The nanobody covered a patch of a streptococcal PH domain-containing protein that ran from a polar, largely basic loop near the N-terminus, across strands bearing an exposed methionine, to a hydrophobic spot on a helix. Both the structures and the effects described here were predictions of a model, and real binding may differ.

Target sequence: MKEQLKLAPKENQPVRKHRTVFTSTKGLIRKQKWVVLDIDEYGMTYRSKPGYKGEMFSSMYIVLQEIKIDERSFTLTIKKNDHEVYVIDLKKLDGDLWSNFQIIKEKITSFAGNKLRN

Starting nanobody: QLQLVESGGGLVQAGGSLRLSCTASGSYPNMGWFRQGPGKEREFVAVILGSDGSTYYVDSVKGRFTISRDNAKNTLYLQMNSLKSEDTAVYYCAALINPALSDAYWGKGTRVTVSS

Structure prediction before any mutation:
């Protein structure tokens, strides 16, 4: 029965050529891998901590007011509206910081360039 | 498993109108329409948010298409006016659990063909 618990994809899913997932192992008690940022051509999901603790959001780019990319602090700032602003710390991602930053910058610019602000 | 059933597609002359419907087997706060034209990737068309009823559209359909919903019937609508040949596509209903597409449910689609 174990193979039936593996992924049957949701019916009618499109081919997701542009999806990129960024993870972290920076937990308090053990280095459990968790998804920090899941982005594609339509939107993103963010989790600041493993599980349901901390900040979490999911949004399409079309509903966002602005996105700021800060190379000096390695952060994304996502403004959904005047009351919902999220700061994403890219330094906690597994892998090479500069490589991750360049990939994220490239994808956000390509998918949501009209939302970018200085 | 959530089921989404689209209807209302068909053949229509340019300048005409169609109304698409999508009946969901359950209630979801955020729902939208996407379309896939011949030889193209699936693209966003419109979304309606459960939080405040806000609607968003791709620029190419603004002023011509209207998304709406009837929560009592779990039904999403897309009114398409002033149709153009560029609107020819399979239109898909989506229930957006997390708006990144990895957490969405999709219908089978309904075909819209706009003839000149």
């Amino acid at each position: 029965m174990k193979e039936q618990l593996k992924l049957a994809p949701k019916e009618n899913q499109p081919v997701r050529k542009h999806r990129t997932v960024f993870t972290s192992t920076k937990g308090l008690i053990r280095k459990q891998k968790w998804v920090v940022l899941d982005i594609d051509e339509y939107g993103m999901t963010y989790r600041s901590k493993p599980g349901y603790k901390g900040e979490m959001f999911s949004s399409m780019y079309i509903v966002l007011q602005e996105i700021k990319i800060d190379e000096r602090s390695f952060t994304l700032t996502i403004k959904k509206n005047d009351h919902e602003v999220y700061v994403i710390d890219l330094k906690k991602l597994d892998g090479d910081l500069w490589s991750n930053f360049q990939i994220i910058k490239e994808k956000i610019t390509s998918f949501a360039g009209n939302k970018l602000r200085n | 498993q959530l089921q989404l059933v689209e209807s209302g597609g068909g053949l229509v002359q340019a300048g005409g109108s169609l109304r698409l419907s999508c009946t969901a087997s359950g209630s979801y706060p955020n729902m939208g329409w996407f379309r896939q034209g011949p030889g193209k990737e699936r693209e966003f068309v419109a979304v309606i948010l459960g939080s405040d009823g806000s609607t968003y559209y791709v620029d190419s359909v603004k002023g011509r298409f209207t998304i709406s919903r009837d929560n009592a019937k779990n039904t999403l609508y897309l009114q398409m006016n002033s149709l153009k040949s560029e609107d020819t596509a399979v239109y898909y209903c989506a229930a957006l659990i997390n708006p990144a597409l990895s957490d969405a449910y999709w219908g089978k689609g309904t075909r819209v063909t706009v003839s000149s």

Residues are numbered sequentially along each chain, without an antibody scheme. At the start, the binder's Phe34, Phe44 and Tyr56 together covered target Tyr42, Met60, Ile62 and Val63. Its third hypervariable loop, CDR3, reached target Ser58 and Ser59, while its Trp106 lay along the basic loop. Each round altered the parent sequence, meaning the best design up to then.

In round 1, isoleucine 97 to glutamate and alanine 104 to glycine, introduced together into CDR3, improved predicted binding and were kept. Where Ile97 had only grazed target Lys10, Glu97 formed a salt bridge with it. Position 104 remained in light contact with target Lys10 and Gln13. Either the charge pair or glycine's flexibility could have helped.

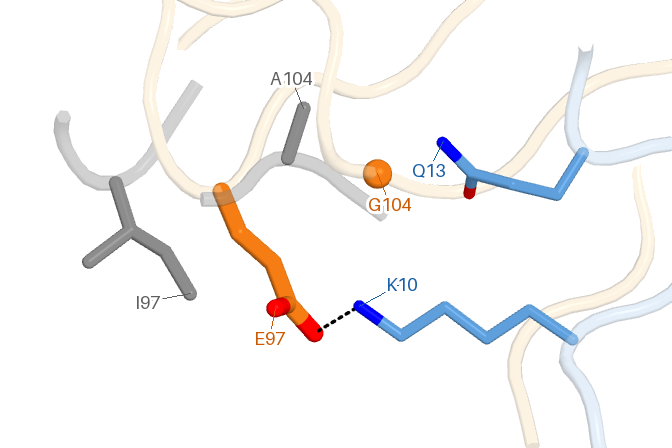
Isoleucine 97 to glutamate and alanine 104 to glycine beside target Lys10 and Gln13, with old side chains gray, new ones orange and target residues blue. Here and below, any dashes link polar atoms that lie close in one sampled model; only those that persist from model to model count as bonds in the text.

Introducing glutamate 97 to valine and glycine 104 to alanine in round 2 decreased predicted affinity, so the parent sequence stood. Valine could not sustain the salt bridge to target Lys10. New hydrogen bonds from Ala104 and Trp106 to target Gln13 apparently did not offset this and the lost packing on target His18 and Tyr42.

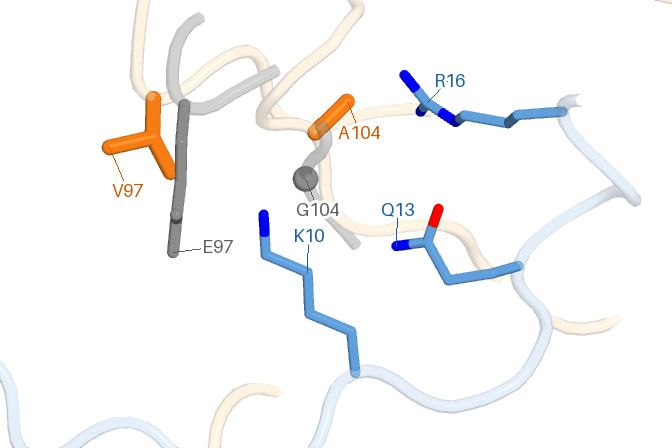
Glutamate 97 to valine and glycine 104 to alanine, with target Lys10, Gln13 and Arg16.

For round 3's tyrosine 56 to asparagine variant, computed binding strength shrank sharply, and it was dropped. The tyrosine, at the edge of CDR2, had rested on target Ile62 and Val63, which a small polar amide would probably cover poorly. The model could not place the variant reliably.

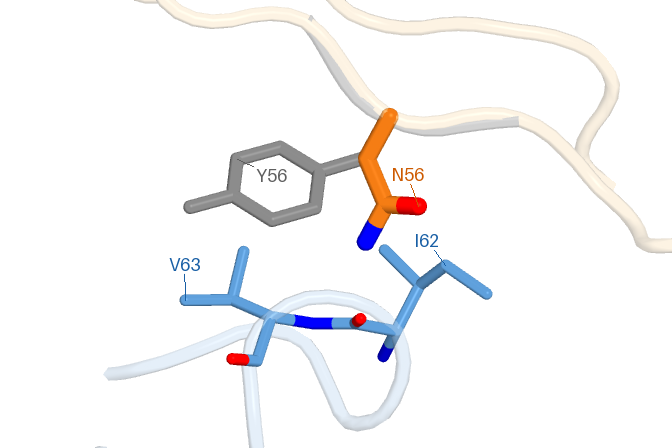
Tyrosine 56 to asparagine, laid onto the parent's pose, with target Ile62 and Val63.

By the model's reckoning, round 4's alanine 100 to asparagine and tyrosine 105 to glutamate made a much weaker binder than the parent sequence. Ala100 had nestled against the target strands, its backbone hydrogen-bonded to target Gly43, and Tyr105 had leaned on target Lys10. Polar replacements may have suited these packing roles badly, but no trustworthy pose emerged, and both were discarded.

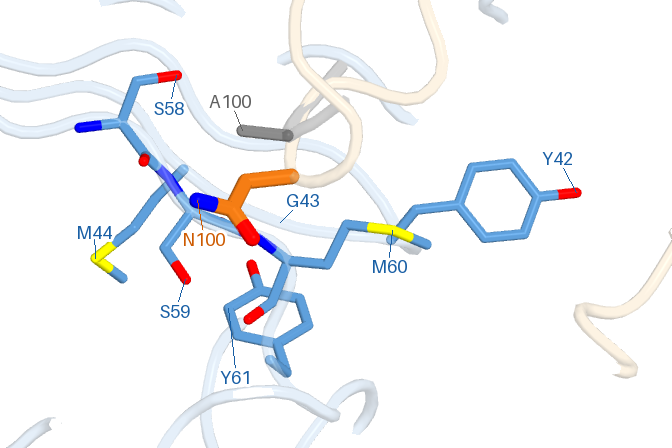
Alanine 100 to asparagine, laid onto the parent's pose, with target Gly43, Met44, Ser58 and Ser59.

In round 5, leucine 96 to asparagine was expected to strengthen the complex, and it was carried forward. Neither residue did more than brush the target, so the effect was probably indirect. Binder Phe34 gained packing on target Met60, Leu49 reached target Val63, and Ala100 made a backbone hydrogen bond to target Ser58. The Glu97 salt bridge disappeared, suggesting that it was dispensable.

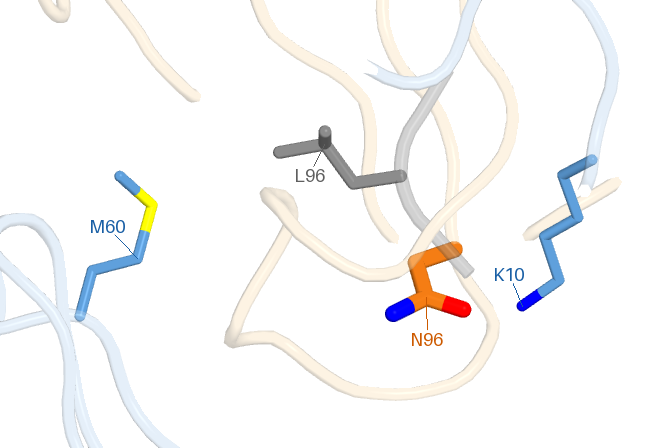
Leucine 96 to asparagine, with target Lys10 and Met60.

When introduced in round 6, alanine 100 to leucine and leucine 101 to isoleucine improved modelled binding, and both joined the parent sequence. Leu100 traded a backbone hydrogen bond for packing across target Gly43, Ser58, Ser59 and Met60, whose small glycine and serines plausibly left room for it. Ile101 stayed on target Met60. The contacts pointed toward position 100, although the substitutions were not separated here.

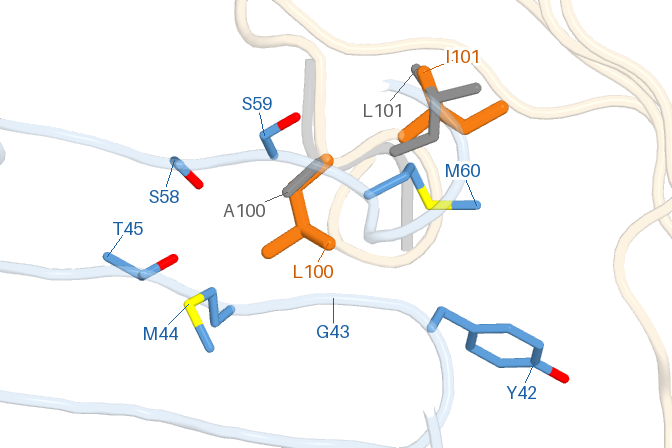
Alanine 100 to leucine and leucine 101 to isoleucine, with target Gly43, Ser58, Ser59 and Met60.

Introducing proline 99 to tryptophan in round 7 greatly decreased predicted affinity, and proline stayed. It had sat against target Ser59, whereas tryptophan merely skimmed target Met60. Neighboring Leu100 lost most of its packing, as though the bulky indole had pried the loop off the strands.

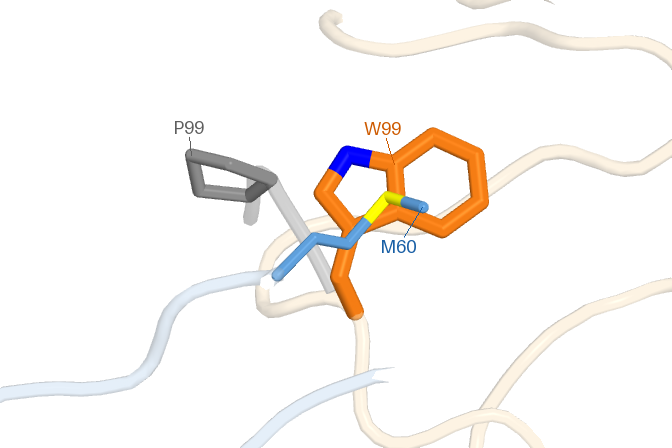
Proline 99 to tryptophan near target Met60, with the old binder laid onto the new pose.

With asparagine 96 to phenylalanine and glycine 104 to alanine in round 8, computed binding strength fell steeply, and neither was kept. Phe96 found packing on target Met60, but position 104 lost the backbone hydrogen bond that glycine by now made to target Gln13. The binder shifted, pulling Phe34 off target Met60 and Leu49 off target Val63.

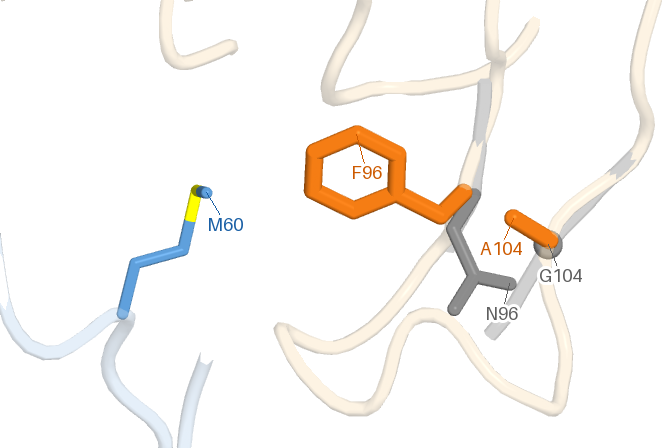
Asparagine 96 to phenylalanine and glycine 104 to alanine, with target Met60 and the old binder laid onto the new pose.

The model judged round 9's glycine 104 to glutamate variant a far weaker binder than the parent sequence, which stood. An acid might have seemed suited to the basic loop, but a long side chain probably could not fit where the backbone bonded to target Gln13. The variant's pose was too uncertain to confirm this.

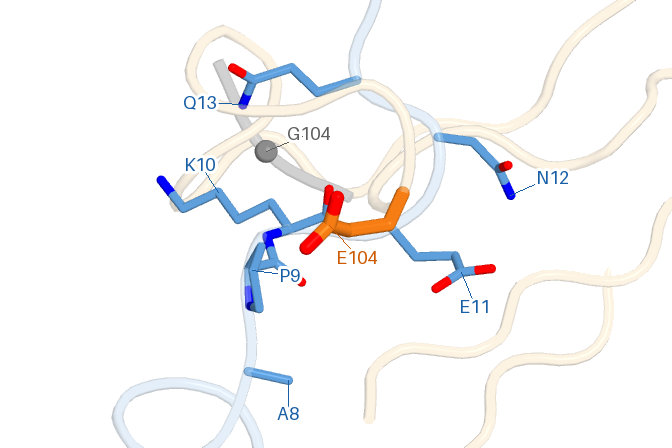
Glycine 104 to glutamate, laid onto the parent's pose, with target Ala8 through Gln13.

In round 10, leucine 100 to glycine was expected to weaken the complex greatly and was rejected. Broad packing dwindled to glancing contact with target Ser58, Ser59 and Met60, and Trp106 lost a backbone hydrogen bond to target Glu11. This single substitution argued that the leucine side chain anchored the loop.

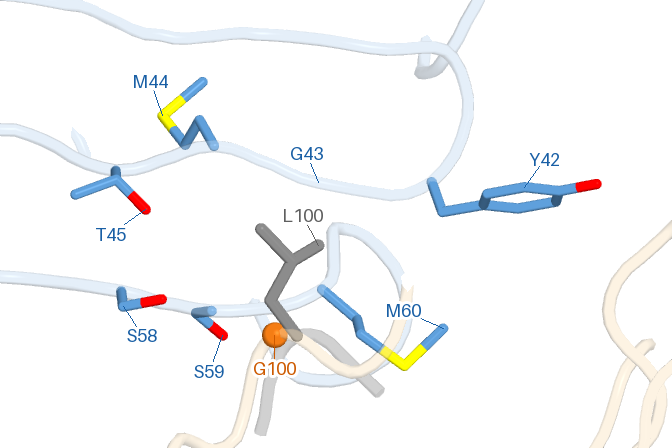
Leucine 100 to glycine, with target Gly43, Ser58, Ser59 and Met60.

When introduced in round 11, tyrosine 105 to valine had essentially no effect on predicted binding, and the parent sequence kept tyrosine. Valine lay against target Lys10 and Glu11 just as tyrosine had, so the ring and hydroxyl appeared unnecessary.

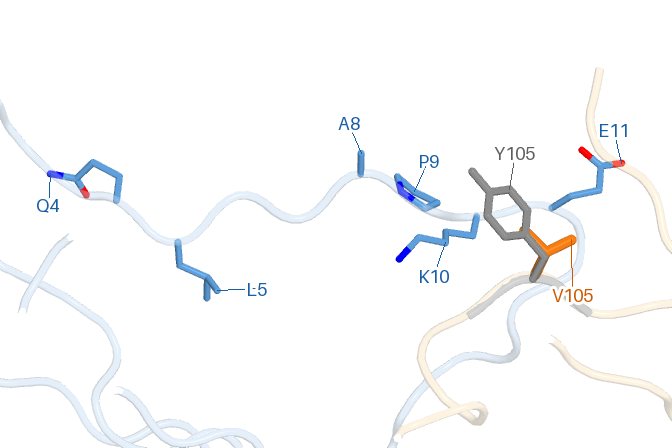
Tyrosine 105 to valine, with target Lys10 and Glu11.

Introducing glycine 104 to alanine alone in round 12 sharply decreased modelled affinity, so glycine remained. The backbone bond to target Gln13 broke, the binder moved, Asn98 left target Ser58, and Leu100 left target Ser58 and Ser59. One methyl group seemed enough to unseat the loop, and could have accounted for the loss in round 8.

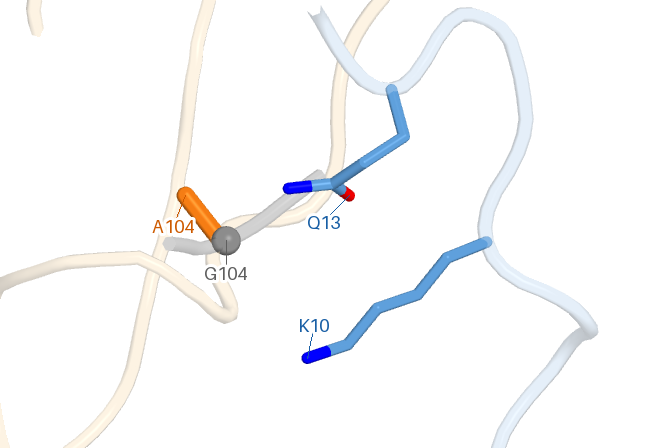
Glycine 104 to alanine, with target Lys10 and Gln13.

For round 13's variant, serine 27 to lysine with isoleucine 101 to threonine, predicted binding strength shrank severely, and both were dropped. Position 27, in CDR1, had no lasting target contact in either form. The smaller, polar Thr101 lost its hold on target Met60, and Leu100 shed most of its packing, making position 101 the likelier, though unproven, cause.

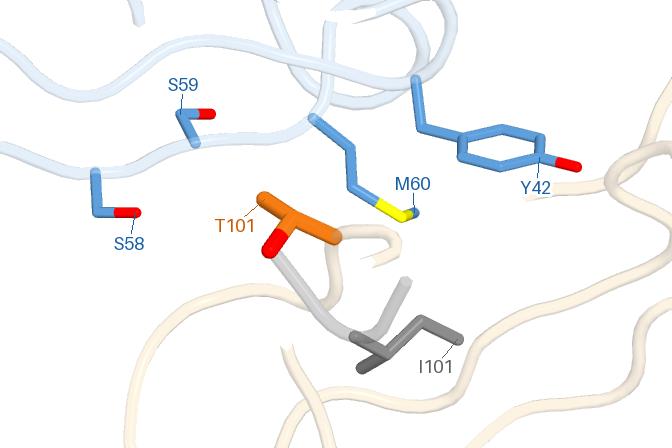
Isoleucine 101 to threonine, with target Tyr42, Ser58, Ser59 and Met60.

By the model's reckoning, leucine 100 to phenylalanine with serine 102 to isoleucine in round 14 gave a weaker binder than the parent sequence, which was retained. Phe100 extended to target Arg16, Asp40 and Tyr42, and Ile102 to target Pro14. However, binder Phe34, Glu41 and Phe44 lost contacts with target Met60, His18 and Tyr42, respectively. Extra bulk in the loop apparently came at the framework's expense.

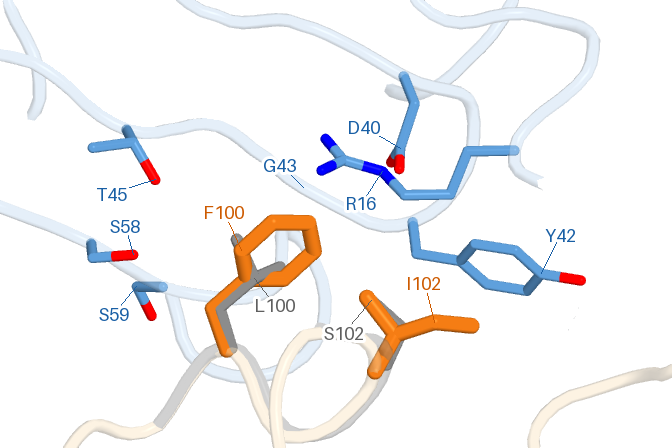
Leucine 100 to phenylalanine and serine 102 to isoleucine, with target Arg16, Asp40, Tyr42 and Ser58.

In round 15, serine 102 to alanine and tyrosine 105 to phenylalanine were expected to weaken the complex and were not kept. Each removed a hydroxyl. Ala102 still met target Tyr42, but binder Phe44 no longer did, and Phe105 held target Lys10 while losing Glu11. These modest changes did not clearly explain the result.

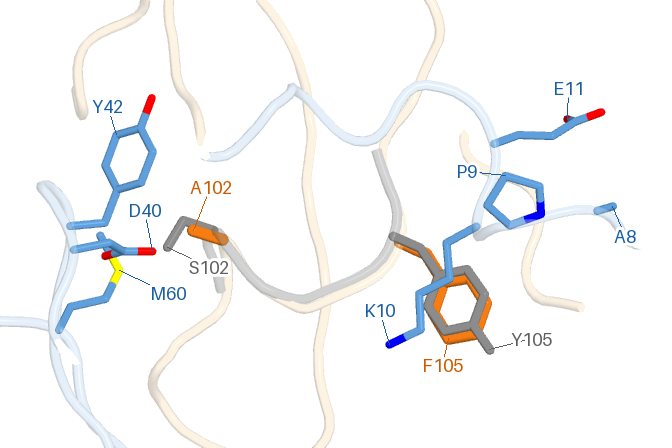
Serine 102 to alanine and tyrosine 105 to phenylalanine, with target Lys10, Glu11 and Tyr42.

When introduced in round 16, glycine 104 to serine badly impaired predicted binding and was discarded. As with alanine, the bond to target Gln13 vanished, the binder shifted, and Asn98 and Leu100 slipped off the target serines. Nonpolar, acidic and polar replacements had all fared poorly, suggesting a need for glycine's small size or backbone freedom.

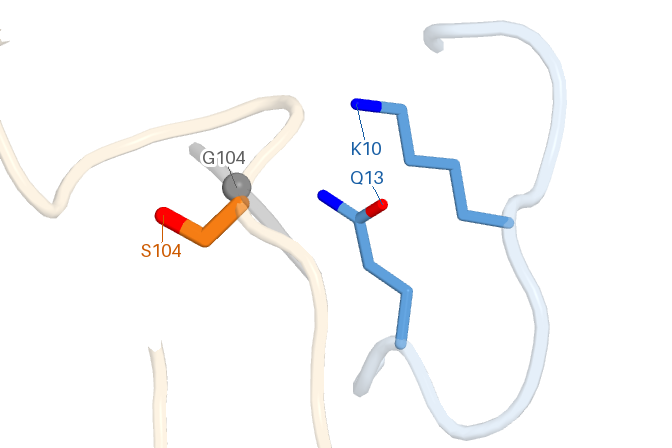
Glycine 104 to serine, with target Lys10 and Gln13.

Introducing proline 99 to aspartate and aspartate 103 to asparagine in round 17 increased predicted affinity, and both were adopted. Asp99 stayed against target Ser59 and added a salt bridge to target Lys80 and a backbone hydrogen bond to target Met60, perhaps using the amide hydrogen that proline lacks. Asn103 kept its backbone bonds to target Lys10 and Gln13, while a hydrogen bond replaced the salt bridge to target Arg16. The new contacts centered on position 99, but neither substitution was tested alone.

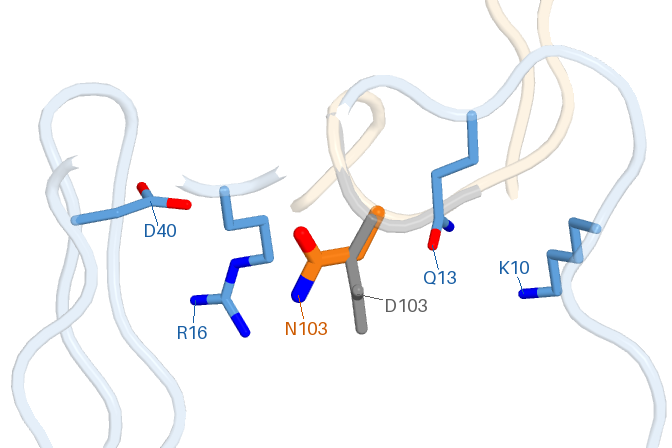
Aspartate 103 to asparagine, with target Lys10, Gln13, Arg16 and Asp40.

With aspartate 99 to proline and leucine 100 to glycine in round 18, computed binding strength dropped far below that of the parent sequence, which stood. Proline gave up the links to target Lys80 and Met60. Gly100 formed a backbone hydrogen bond to target Ser58, seemingly a poor exchange for leucine's packing, consistent with round 10.

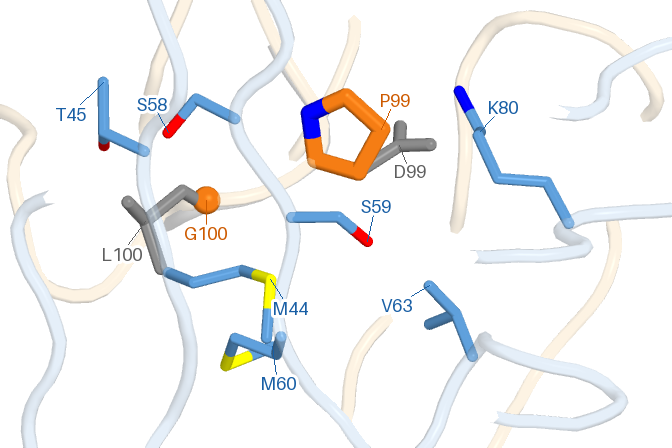
Aspartate 99 to proline and leucine 100 to glycine, with target Ser58, Ser59, Met60 and Lys80.

The best design came from round 17. It carried Asn96, Glu97, Asp99, Leu100, Ile101, Asn103 and Gly104, had a confidently modelled interface, and was predicted to bind far better than the start.

Final nanobody: QLQLVESGGGLVQAGGSLRLSCTASGSYPNMGWFRQGPGKEREFVAVILGSDGSTYYVDSVKGRFTISRDNAKNTLYLQMNSLKSEDTAVYYCAANENDLISNGYWGKGTRVTVSS

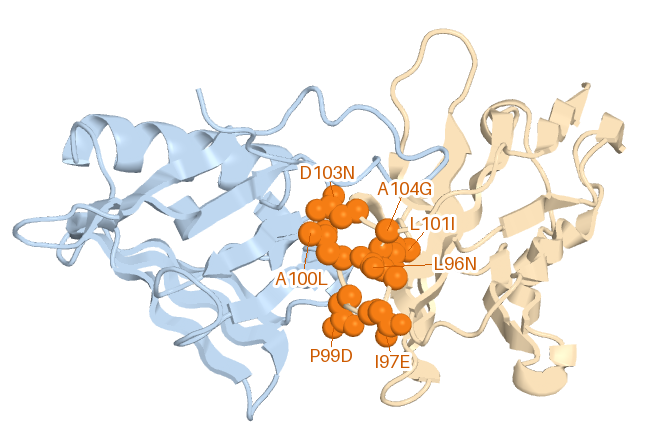
The whole final complex, with the target pale blue, the binder pale orange and side chains that differ from the start as orange spheres.

Overall, the predictions favored an aromatic binder face, with Phe34, Phe44 and Tyr56 over target Tyr42, Met60, Ile62 and Val63, although only Tyr56 was probed directly. On the target strands they favored medium-sized aliphatic side chains at binder positions 100 and 101, beside an aspartate at 99 within reach of target Lys80. Along the basic loop they favored backbone hydrogen bonds from Asn103, Gly104 and Trp106, with asparagine preferred to leucine at nearby position 96, and either tyrosine or valine accepted at 105. They disfavored replacing Gly104, cutting back Tyr56 or Leu100, and placing tryptophan at 99. Less certainly, since the evidence came from paired substitutions, they also disfavored a polar residue at 101 and added bulk at 100 and 102 that cost the framework its contacts.